The starting design is a nanobody that sits against a strand and the neighbouring helices of a type II toxin-antitoxin system RelE/ParE family toxin from Myxococcota.

Target: MKVVFLGRSAAQARAVEAWWRDNQGSSSLFTNELALALRLLKRAPEMGAPYAPRADRGVRRLLLRRTQYHIYYVYDRDKKVIGVLAIWSCLRGKPPKLG

Starting design: EVQLLESGGGLVQAGDSLRLSCAASGRSISTYNVGWFRQAPGKEREFVAAISAGDDIEYYADSVKGRFTISRDNAKNTVYLQMNSLKPEDTAIYYCAAVRGGFSMGVILPKGYNYWGQGTQVTVSS

In silico complex, binder last:
Amino acid sequence: MKVVFLGRSAAQARAVEAWWRDNQGSSSLFTNELALALRLLKRAPEMGAPYAPRADRGVRRLLLRRTQYHIYYVYDRDKKVIGVLAIWSCLRGKPPKLG
Amino acid sequence: EVQLLESGGGLVQAGDSLRLSCAASGRSISTYNVGWFRQAPGKEREFVAAISAGDDIEYYADSVKGRFTISRDNAKNTVYLQMNSLKPEDTAIYYCAAVRGGFSMGVILPKGYNYWGQGTQVTVSS
Repeated sequence: MKVVFLGRSAAQARAVEAWWRDNQGSSSLFTNELALALRLLKRAPEMGAPYAPRADRGVRRLLLRRTQYHIYYVYDRDKKVIGVLAIWSCLRGKPPKLG
Repeated sequence: EVQLLESGGGLVQAGDSLRLSCAASGRSISTYNVGWFRQAPGKEREFVAAISAGDDIEYYADSVKGRFTISRDNAKNTVYLQMNSLKPEDTAIYYCAAVRGGFSMGVILPKGYNYWGQGTQVTVSS
């Protein structure tokens, strides 16, 4: 099982990591929660909830409960790949553009 | 200290494939985050792809998504960049870079790396 950051998701995650480092006194809270979540997704790729607006493309969404971000992702069962599409704050009023 | 040597560049036609190699010496590549960057004349060095230490999480620039694949072979102490469906805009000097690591999103930035190879030229003609 592979995890791949796609599109702007790596840049989004980098920006979040930098913000936590600069503003919350703990540079590792987000990074550690994200890393753990990715390991869990490798074992249970369907654990995220289907994301209804893009269900036609198989998009799922996993909540990072401590930092209040969602991982938007797709799971390709045939290739055994988890593609991360976005890292997005639950507190934002607009959803991410996924494609 | 790890030393990196890129190889596999060359002149190819649009639509062709190339595989670049980043051979490491001095240290095992398995404990390093490794990235590929490229620089065309007159442009800034831009991120292409990376693979994380330990978990082998893969990262791709949007411009190469679906066409390029990064991989690590610890037995050969080498990281590869398989480049398929090459386009003229892929023409650049390609550099591999490494930093000892745990998980970090800094792998998409040139300043996130301590060790750099010399680069290998890839030229894609139409």

Residues are numbered sequentially along each chain, not by an antibody scheme. The binder's CDR2 loop runs beside the target strand, where binder Glu58 forms backbone hydrogen bonds with target Val3 and Phe5. CDR3 lays Phe103, Met105, Ile108 and Leu109 against the target's helices. All structures and binding effects here are model predictions, and experiments might show otherwise.

## Variant 1

Q: Binder Leu109 rests against target Arg14. What does changing leucine 109 to aspartate do?

A: It is predicted to weaken binding greatly, and no reliable pose emerges. Although aspartate could pair with arginine, this spot may face the hydrocarbon stem of Arg14, where a charge is costly.

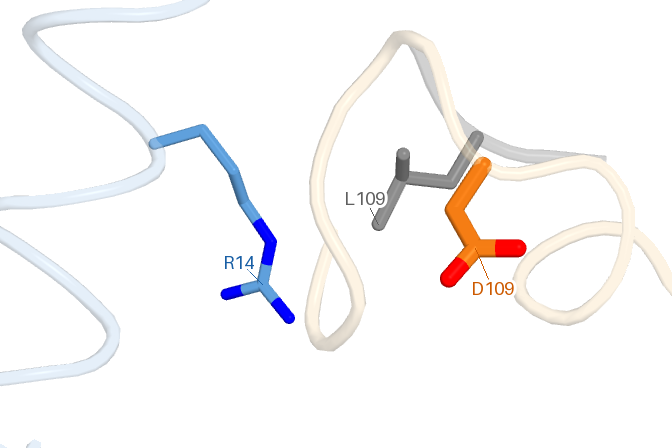
Leucine 109 to aspartate is overlaid on the parent pose near target Arg14, with the old side chain gray, the new one orange and the target blue. The close-ups each come from a single predicted structure, whose polar contacts are dashed; the discussion ignores those that don't recur across predictions.

## Variant 2

Q: Binder Ser104 grazes target Glu17, and Leu109 meets target Arg14. How does serine 104 to arginine fare with leucine 109 to methionine?

A: The variant scores below the parent sequence. Its placement is uncertain, so contacts cannot explain the loss.

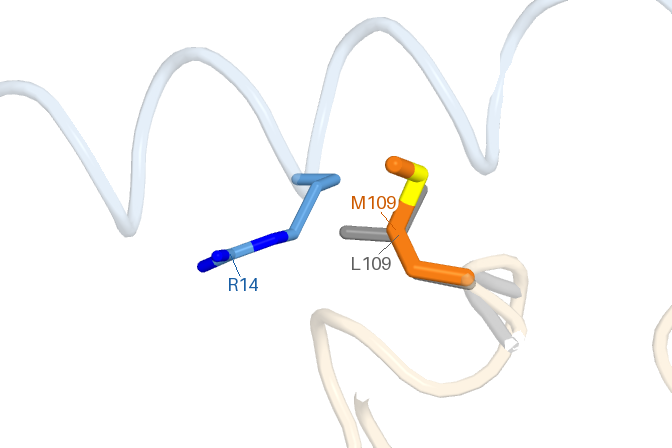
Leucine 109 to methionine is overlaid on the parent pose beside target Arg14.

## Variant 3

Q: Binder Tyr59 touches target Phe5, while Ile108 lies against target Ala10 and Arg14. What follows from tyrosine 59 to phenylalanine plus isoleucine 108 to aspartate?

A: The pair is predicted to impair binding and gives no dependable pose. A charge on a nonpolar contact is a plausible cause, though the lost hydroxyl may also matter.

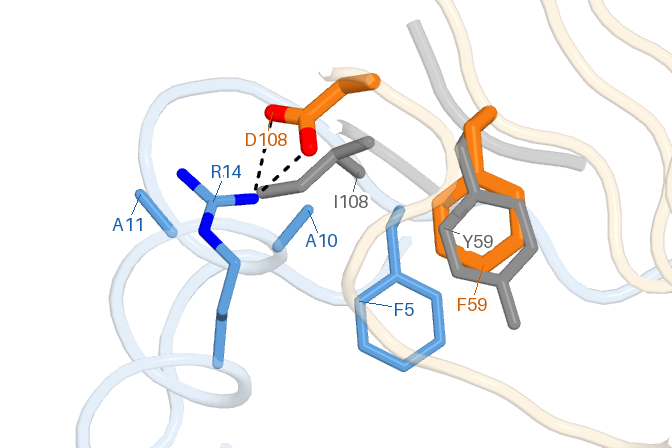
Isoleucine 108 to aspartate and tyrosine 59 to phenylalanine appear with target Phe5, Ala10, Ala11 and Arg14.

## Variant 4

Q: Binder Asp55 forms a salt bridge with target Arg39 and a backbone hydrogen bond to Lys42, and binder Ile57 touches target Val3 and Phe5. What about aspartate 55 to glutamate with isoleucine 57 to phenylalanine?

A: This variant scores far above the parent sequence, and both substitutions carry forward. Glu55 keeps the old interactions and also leans on Arg39, while Phe57 touches target Val3 and Leu38. The ring may bridge strand and helix better, but either substitution could supply the gain.

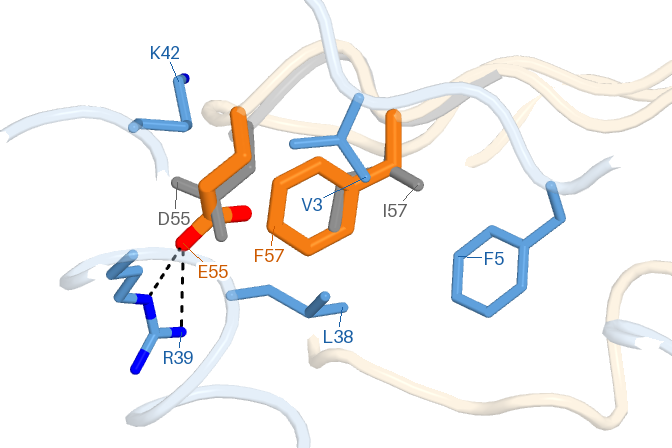
Isoleucine 57 to phenylalanine and aspartate 55 to glutamate appear with target Val3, Phe5, Leu38, Arg39 and Lys42.

## Variant 5

Q: Binder Phe103 nestles against target Thr31, Leu34, Ala35 and Leu38, and Leu109 against target Arg14. What comes of phenylalanine 103 to histidine with leucine 109 to phenylalanine?

A: The combination is predicted to be strongly deleterious, leaving the pose unresolved. Histidine is probably too polar for this largely hydrophobic patch, although its effect is not isolated.

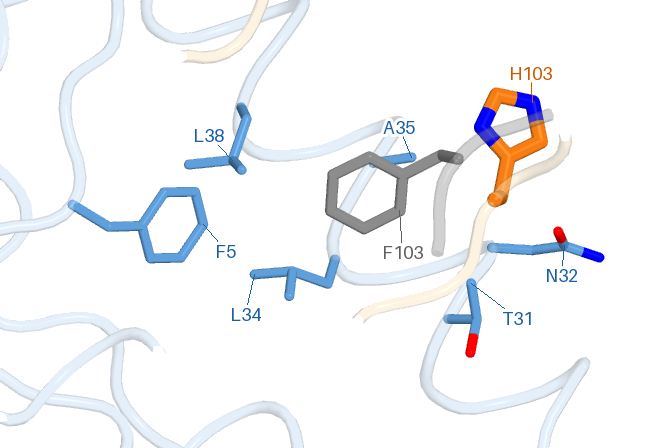
Phenylalanine 103 to histidine is shown with target Thr31, Leu34, Ala35 and Leu38.

## Variant 6

Q: On that same target patch, from Thr31 to Leu38, how does changing binder phenylalanine 103 to tryptophan fare?

A: It scores below the parent sequence. Trp103 keeps target Thr31, Leu34 and Ala35 but loses Leu38. Elsewhere, binder Phe57 reaches target Phe5, and binder Ser104 gains a hydrogen bond to target Glu17. These additions apparently cannot offset a poorer fit of the larger ring.

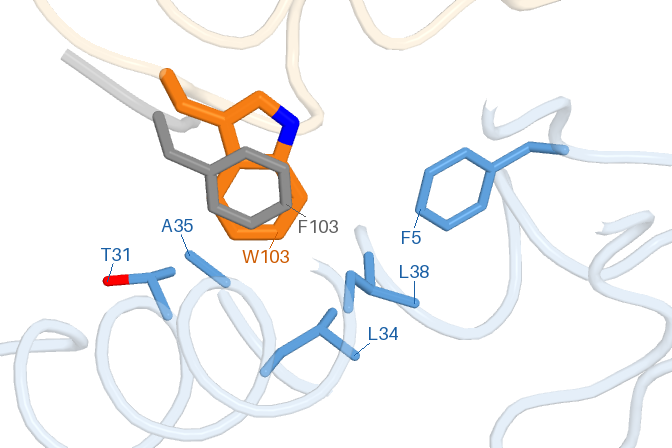
Phenylalanine 103 to tryptophan is shown with target Phe5, Thr31, Leu34, Ala35 and Leu38.

## Variant 7

Q: Binder Phe103 covers the target helix around Leu34, and Ser104 brushes target Glu17 and Thr31. What does phenylalanine 103 to valine do alongside serine 104 to alanine?

A: Together they are predicted to weaken binding sharply. No trustworthy pose results, but valine may be too short to cover the patch, and the serine change may contribute.

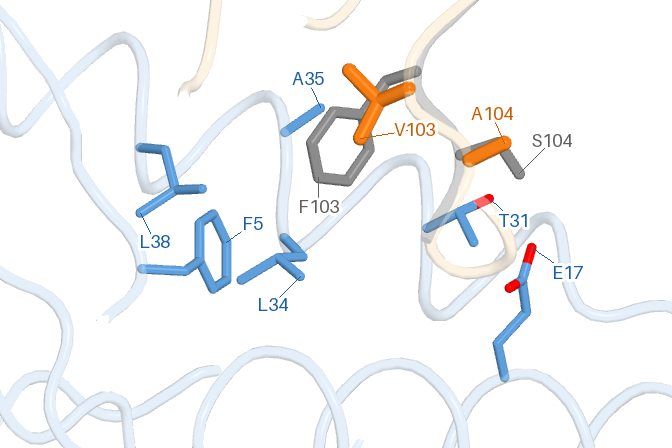
Phenylalanine 103 to valine and serine 104 to alanine appear with target Glu17, Thr31, Leu34 and Leu38.

## Variant 8

Q: Binder Met105 contacts target Phe5, Ala10, Ala13, Arg14 and Glu17, with a backbone hydrogen bond to Glu17. Binder Leu109 also meets Arg14. What about methionine 105 to isoleucine with leucine 109 to phenylalanine?

A: The variant scores far below the parent sequence and cannot be placed reliably. Branched isoleucine may fit poorly where flexible methionine lies, or the new ring may crowd Arg14.

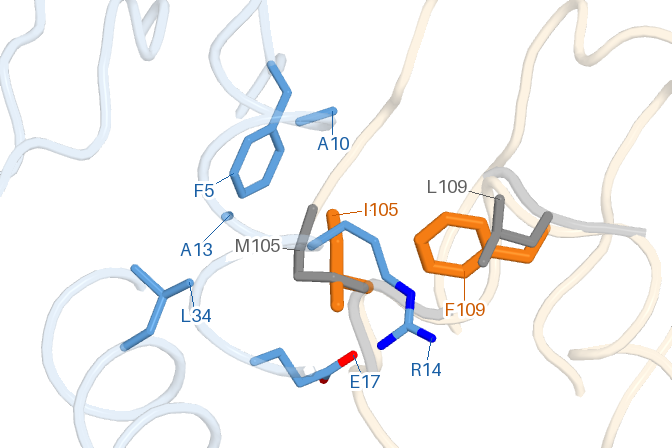
Methionine 105 to isoleucine and leucine 109 to phenylalanine are overlaid on the parent pose near target Phe5, Ala13, Arg14 and Glu17.

## Variant 9

Q: Besides its backbone pairing, binder Glu58 touches target Val4 and forms a salt bridge with Lys2. Binder Met105 lies between target Phe5 and Glu17. What follows from glutamate 58 to isoleucine plus methionine 105 to glutamate?

A: They are predicted to impair binding severely, and the pose is uncertain. Removing the salt bridge and burying an acid near Glu17 are both plausible causes.

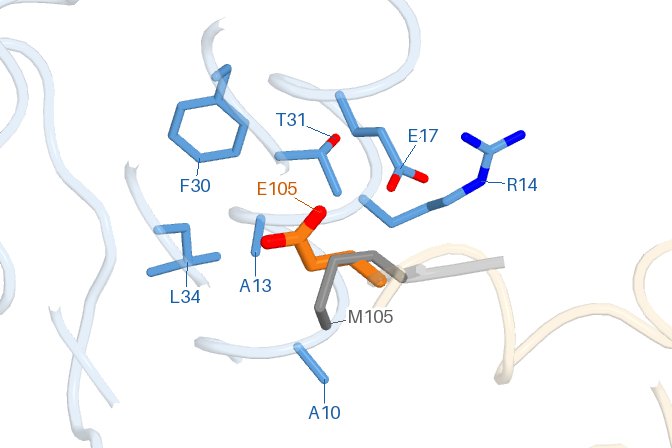
Methionine 105 to glutamate is overlaid on the parent pose near target Ala10, Ala13, Arg14 and Glu17.

## Variant 10

Q: Binder Phe57 touches target Val3 and Leu38, and Tyr59 touches target Phe5. How does phenylalanine 57 to leucine fare with tyrosine 59 to histidine?

A: The pair scores far below the parent sequence, without a credible pose. Both side chains shrink, so either may leave hydrophobic target surface less well covered.

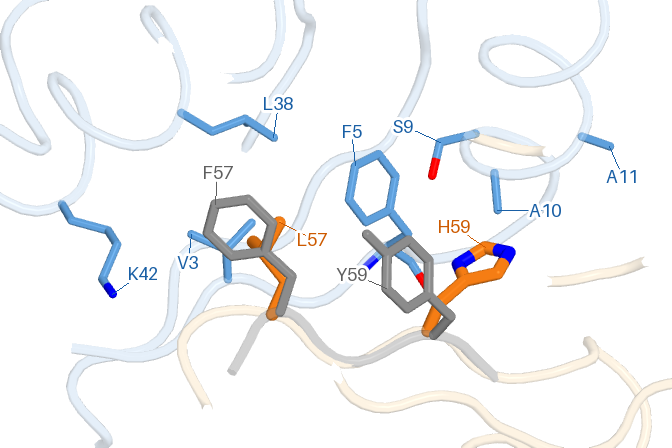
Phenylalanine 57 to leucine and tyrosine 59 to histidine are overlaid on the parent pose near target Val3, Phe5 and Leu38.

## Variant 11

Q: Binder Met105 sits among target Phe5, Ala10, Ala13, Arg14 and Glu17. What does methionine 105 to tryptophan do?

A: It is predicted to be strongly deleterious. Trp105 keeps those neighbours and adds target Leu34, but loses the backbone hydrogen bond to Glu17. Binder Phe103 loses Leu34 and Glu55 stops leaning on target Arg39, though Phe57 gains target Phe5. The bulky ring probably displaces its neighbours.

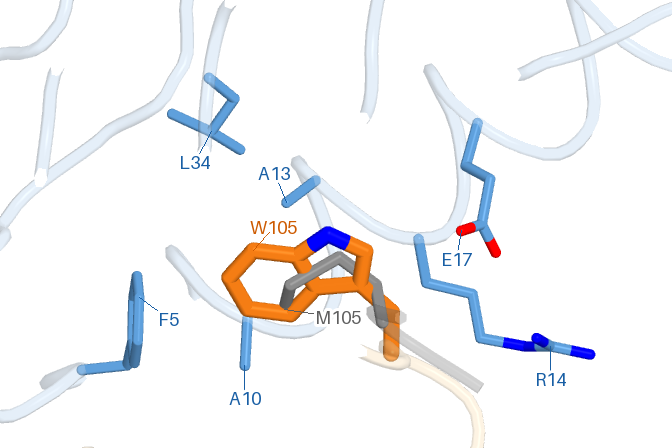
Methionine 105 to tryptophan is shown with target Phe5, Ala10, Ala13, Arg14, Glu17 and Leu34.

## Variant 12

Q: Binder Tyr59 lies against target Phe5. What is the effect of tyrosine 59 to glutamine?

A: This substitution is predicted to weaken binding greatly. No pose is well supported, but the result suggests that a flexible polar chain cannot replace the aromatic contact.

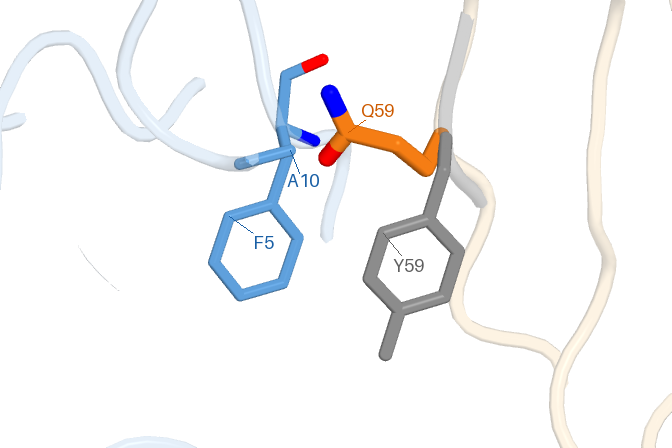
Tyrosine 59 to glutamine is overlaid on the parent pose near target Phe5 and Ala10.

## Variant 13

Q: Binder Gly106 makes a backbone hydrogen bond to target Glu17. How does glycine 106 to serine fare?

A: It is predicted to improve binding and joins the parent sequence. Ser106 only skims target Arg14 and Glu17 in this model, so the contacts do not explain the gain. Serine might help by making the loop less flexible.

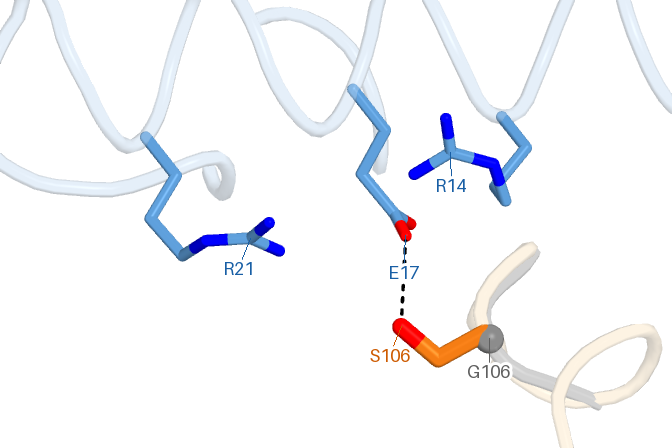
Glycine 106 to serine is shown with target Arg14, Glu17 and Arg21.

## Variant 14

Q: Binder Glu58 pairs with the target strand and its Lys2, while Phe103 covers the helix around target Leu34. What comes of glutamate 58 to aspartate with phenylalanine 103 to tyrosine?

A: The variant scores far below the parent sequence, and its placement is unclear. Both changes look conservative, yet the shorter acid may reach Lys2 poorly, or the hydroxyl may intrude on nonpolar surface.

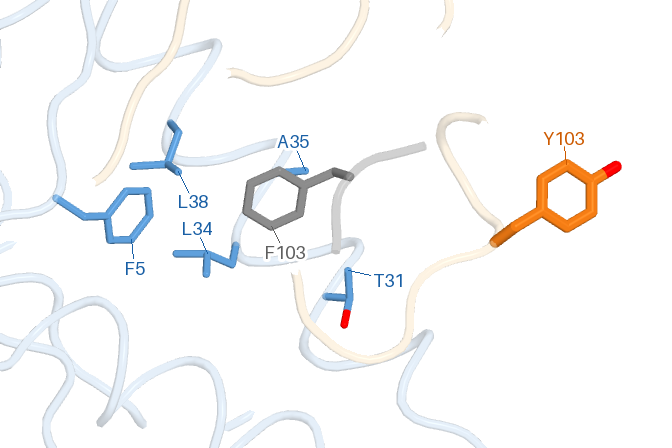
Phenylalanine 103 to tyrosine is overlaid on the parent pose near target Thr31, Leu34, Ala35 and Leu38.

## Variant 15

Q: Binder Phe103 contacts target Thr31, Leu34, Ala35 and Leu38, and Leu109 contacts target Arg14. What about phenylalanine 103 to isoleucine with leucine 109 to arginine?

A: They are predicted to impair binding greatly. Ile103 retains only Thr31 and Ala35, and Arg109 touches Arg14, bringing like charges together. Binder Met105 loses target Phe5 and Ala10, and binder Asp62 loses target Gly7. Looser packing and repulsion may both contribute.

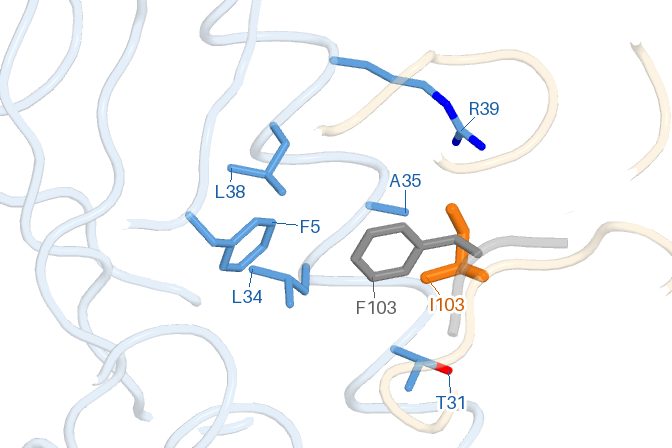
Phenylalanine 103 to isoleucine is shown with target Thr31, Leu34, Ala35 and Leu38.

## Variant 16

Q: With binder Tyr59 resting on target Phe5, what does tyrosine 59 to lysine do?

A: It scores far below the parent sequence and yields no reliable pose. As with glutamine, the likely cost is the loss of a broad ring against Phe5.

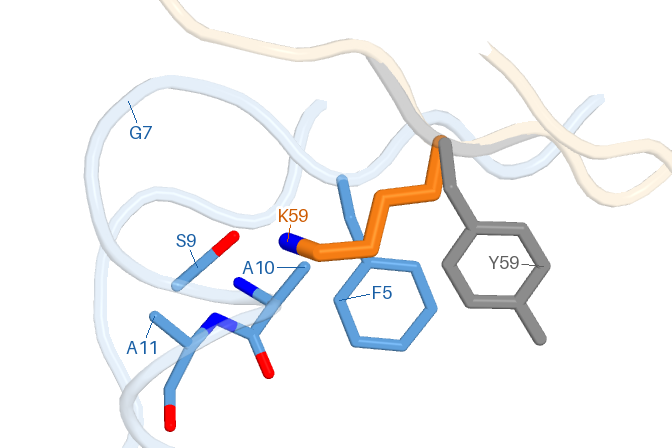
Tyrosine 59 to lysine is overlaid on the parent pose near target Phe5, Gly7 and Ala10.

## Variant 17

Q: Binder Glu55 now forms salt bridges with target Arg39 and Lys42, and Leu109 touches target Arg14. What follows from glutamate 55 to arginine plus leucine 109 to threonine?

A: The pair is predicted to strengthen binding, and both substitutions are kept. Arg55 gives up the bridges and just grazes target Lys2, while Thr109 still meets Arg14. Binder Asp56 gains a salt bridge with Lys42, Tyr60 gains a backbone hydrogen bond with target Phe5, and Met105 reaches target Leu34. The binder may settle into a better fit, though neither substitution can be credited alone.

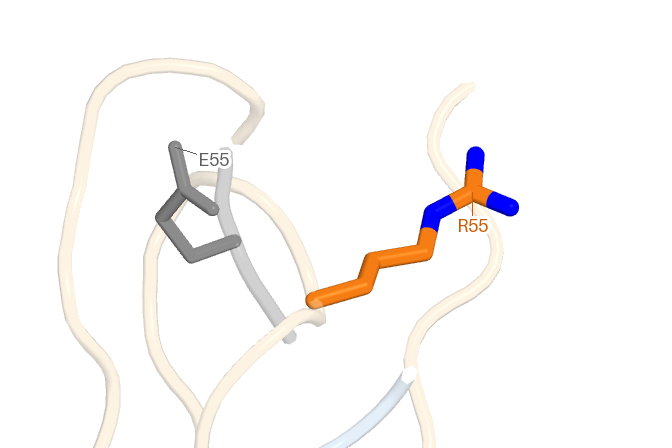
Glutamate 55 to arginine is shown with the old binder laid onto the new pose and no target residue near enough to draw.

## Variant 18

Q: Binder Phe57 spans target Val3 and Leu38. How does phenylalanine 57 to valine fare?

A: It is predicted to be strongly deleterious, with no dependable pose. Valine is probably too short to connect strand and helix.

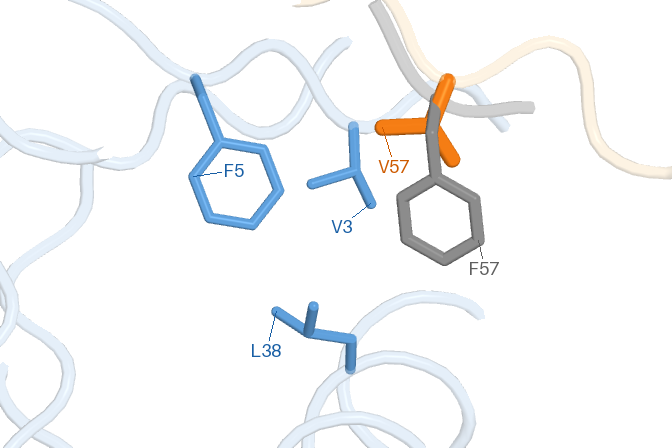
Phenylalanine 57 to valine is overlaid on the parent pose near target Val3, Phe5 and Leu38.

## The final design

The best design is variant 17, which scores far above the start and has a confidently predicted interface. Relative to the start, it carries aspartate 55 to arginine, isoleucine 57 to phenylalanine, glycine 106 to serine and leucine 109 to threonine.

Final design: EVQLLESGGGLVQAGDSLRLSCAASGRSISTYNVGWFRQAPGKEREFVAAISAGRDFEYYADSVKGRFTISRDNAKNTVYLQMNSLKPEDTAIYYCAAVRGGFSMSVITPKGYNYWGQGTQVTVSS

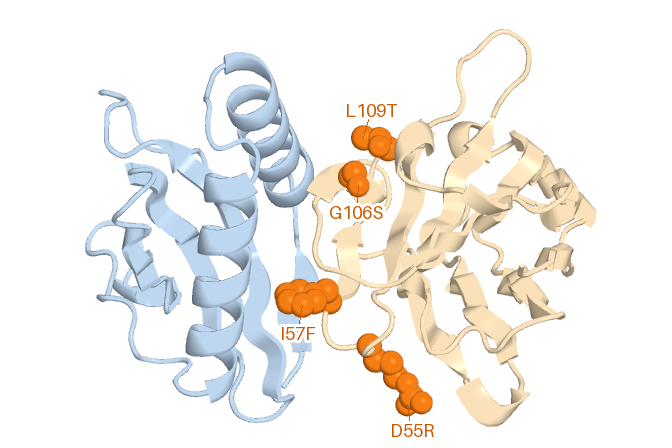
The final complex shows the target in pale blue and the binder in pale orange, with side chains that differ from the start as orange spheres.

## What this target wants

The predictions favor a binder that pairs with the target strand through the backbones of Asp56, Glu58 and Tyr60. Acidic side chains at binder positions 56, 58 and 62 meet target Lys42, Lys2 and Arg8, respectively, whereas an acid at 55 appears dispensable.

Hydrophobic fit carries much of the rest. The favored binder residues are Phe57 between target Val3 and Leu38, Tyr59 against target Phe5, Phe103 on the helix around target Leu34, and flexible Met105 between the helices. Serine is preferred to glycine at 106, and its backbone bonds to target Glu17 in the final model. Uncharged Ile108 and Thr109 suit the surface at target Arg14.

Single substitutions argue against valine at 57, glutamine or lysine at 59, tryptophan at 103 or 105, and aspartate at 109. With less certainty, paired substitutions also warn against smaller or more polar residues at 103, replacing Glu58, and placing an acid at 105 or 108 or an arginine at 109.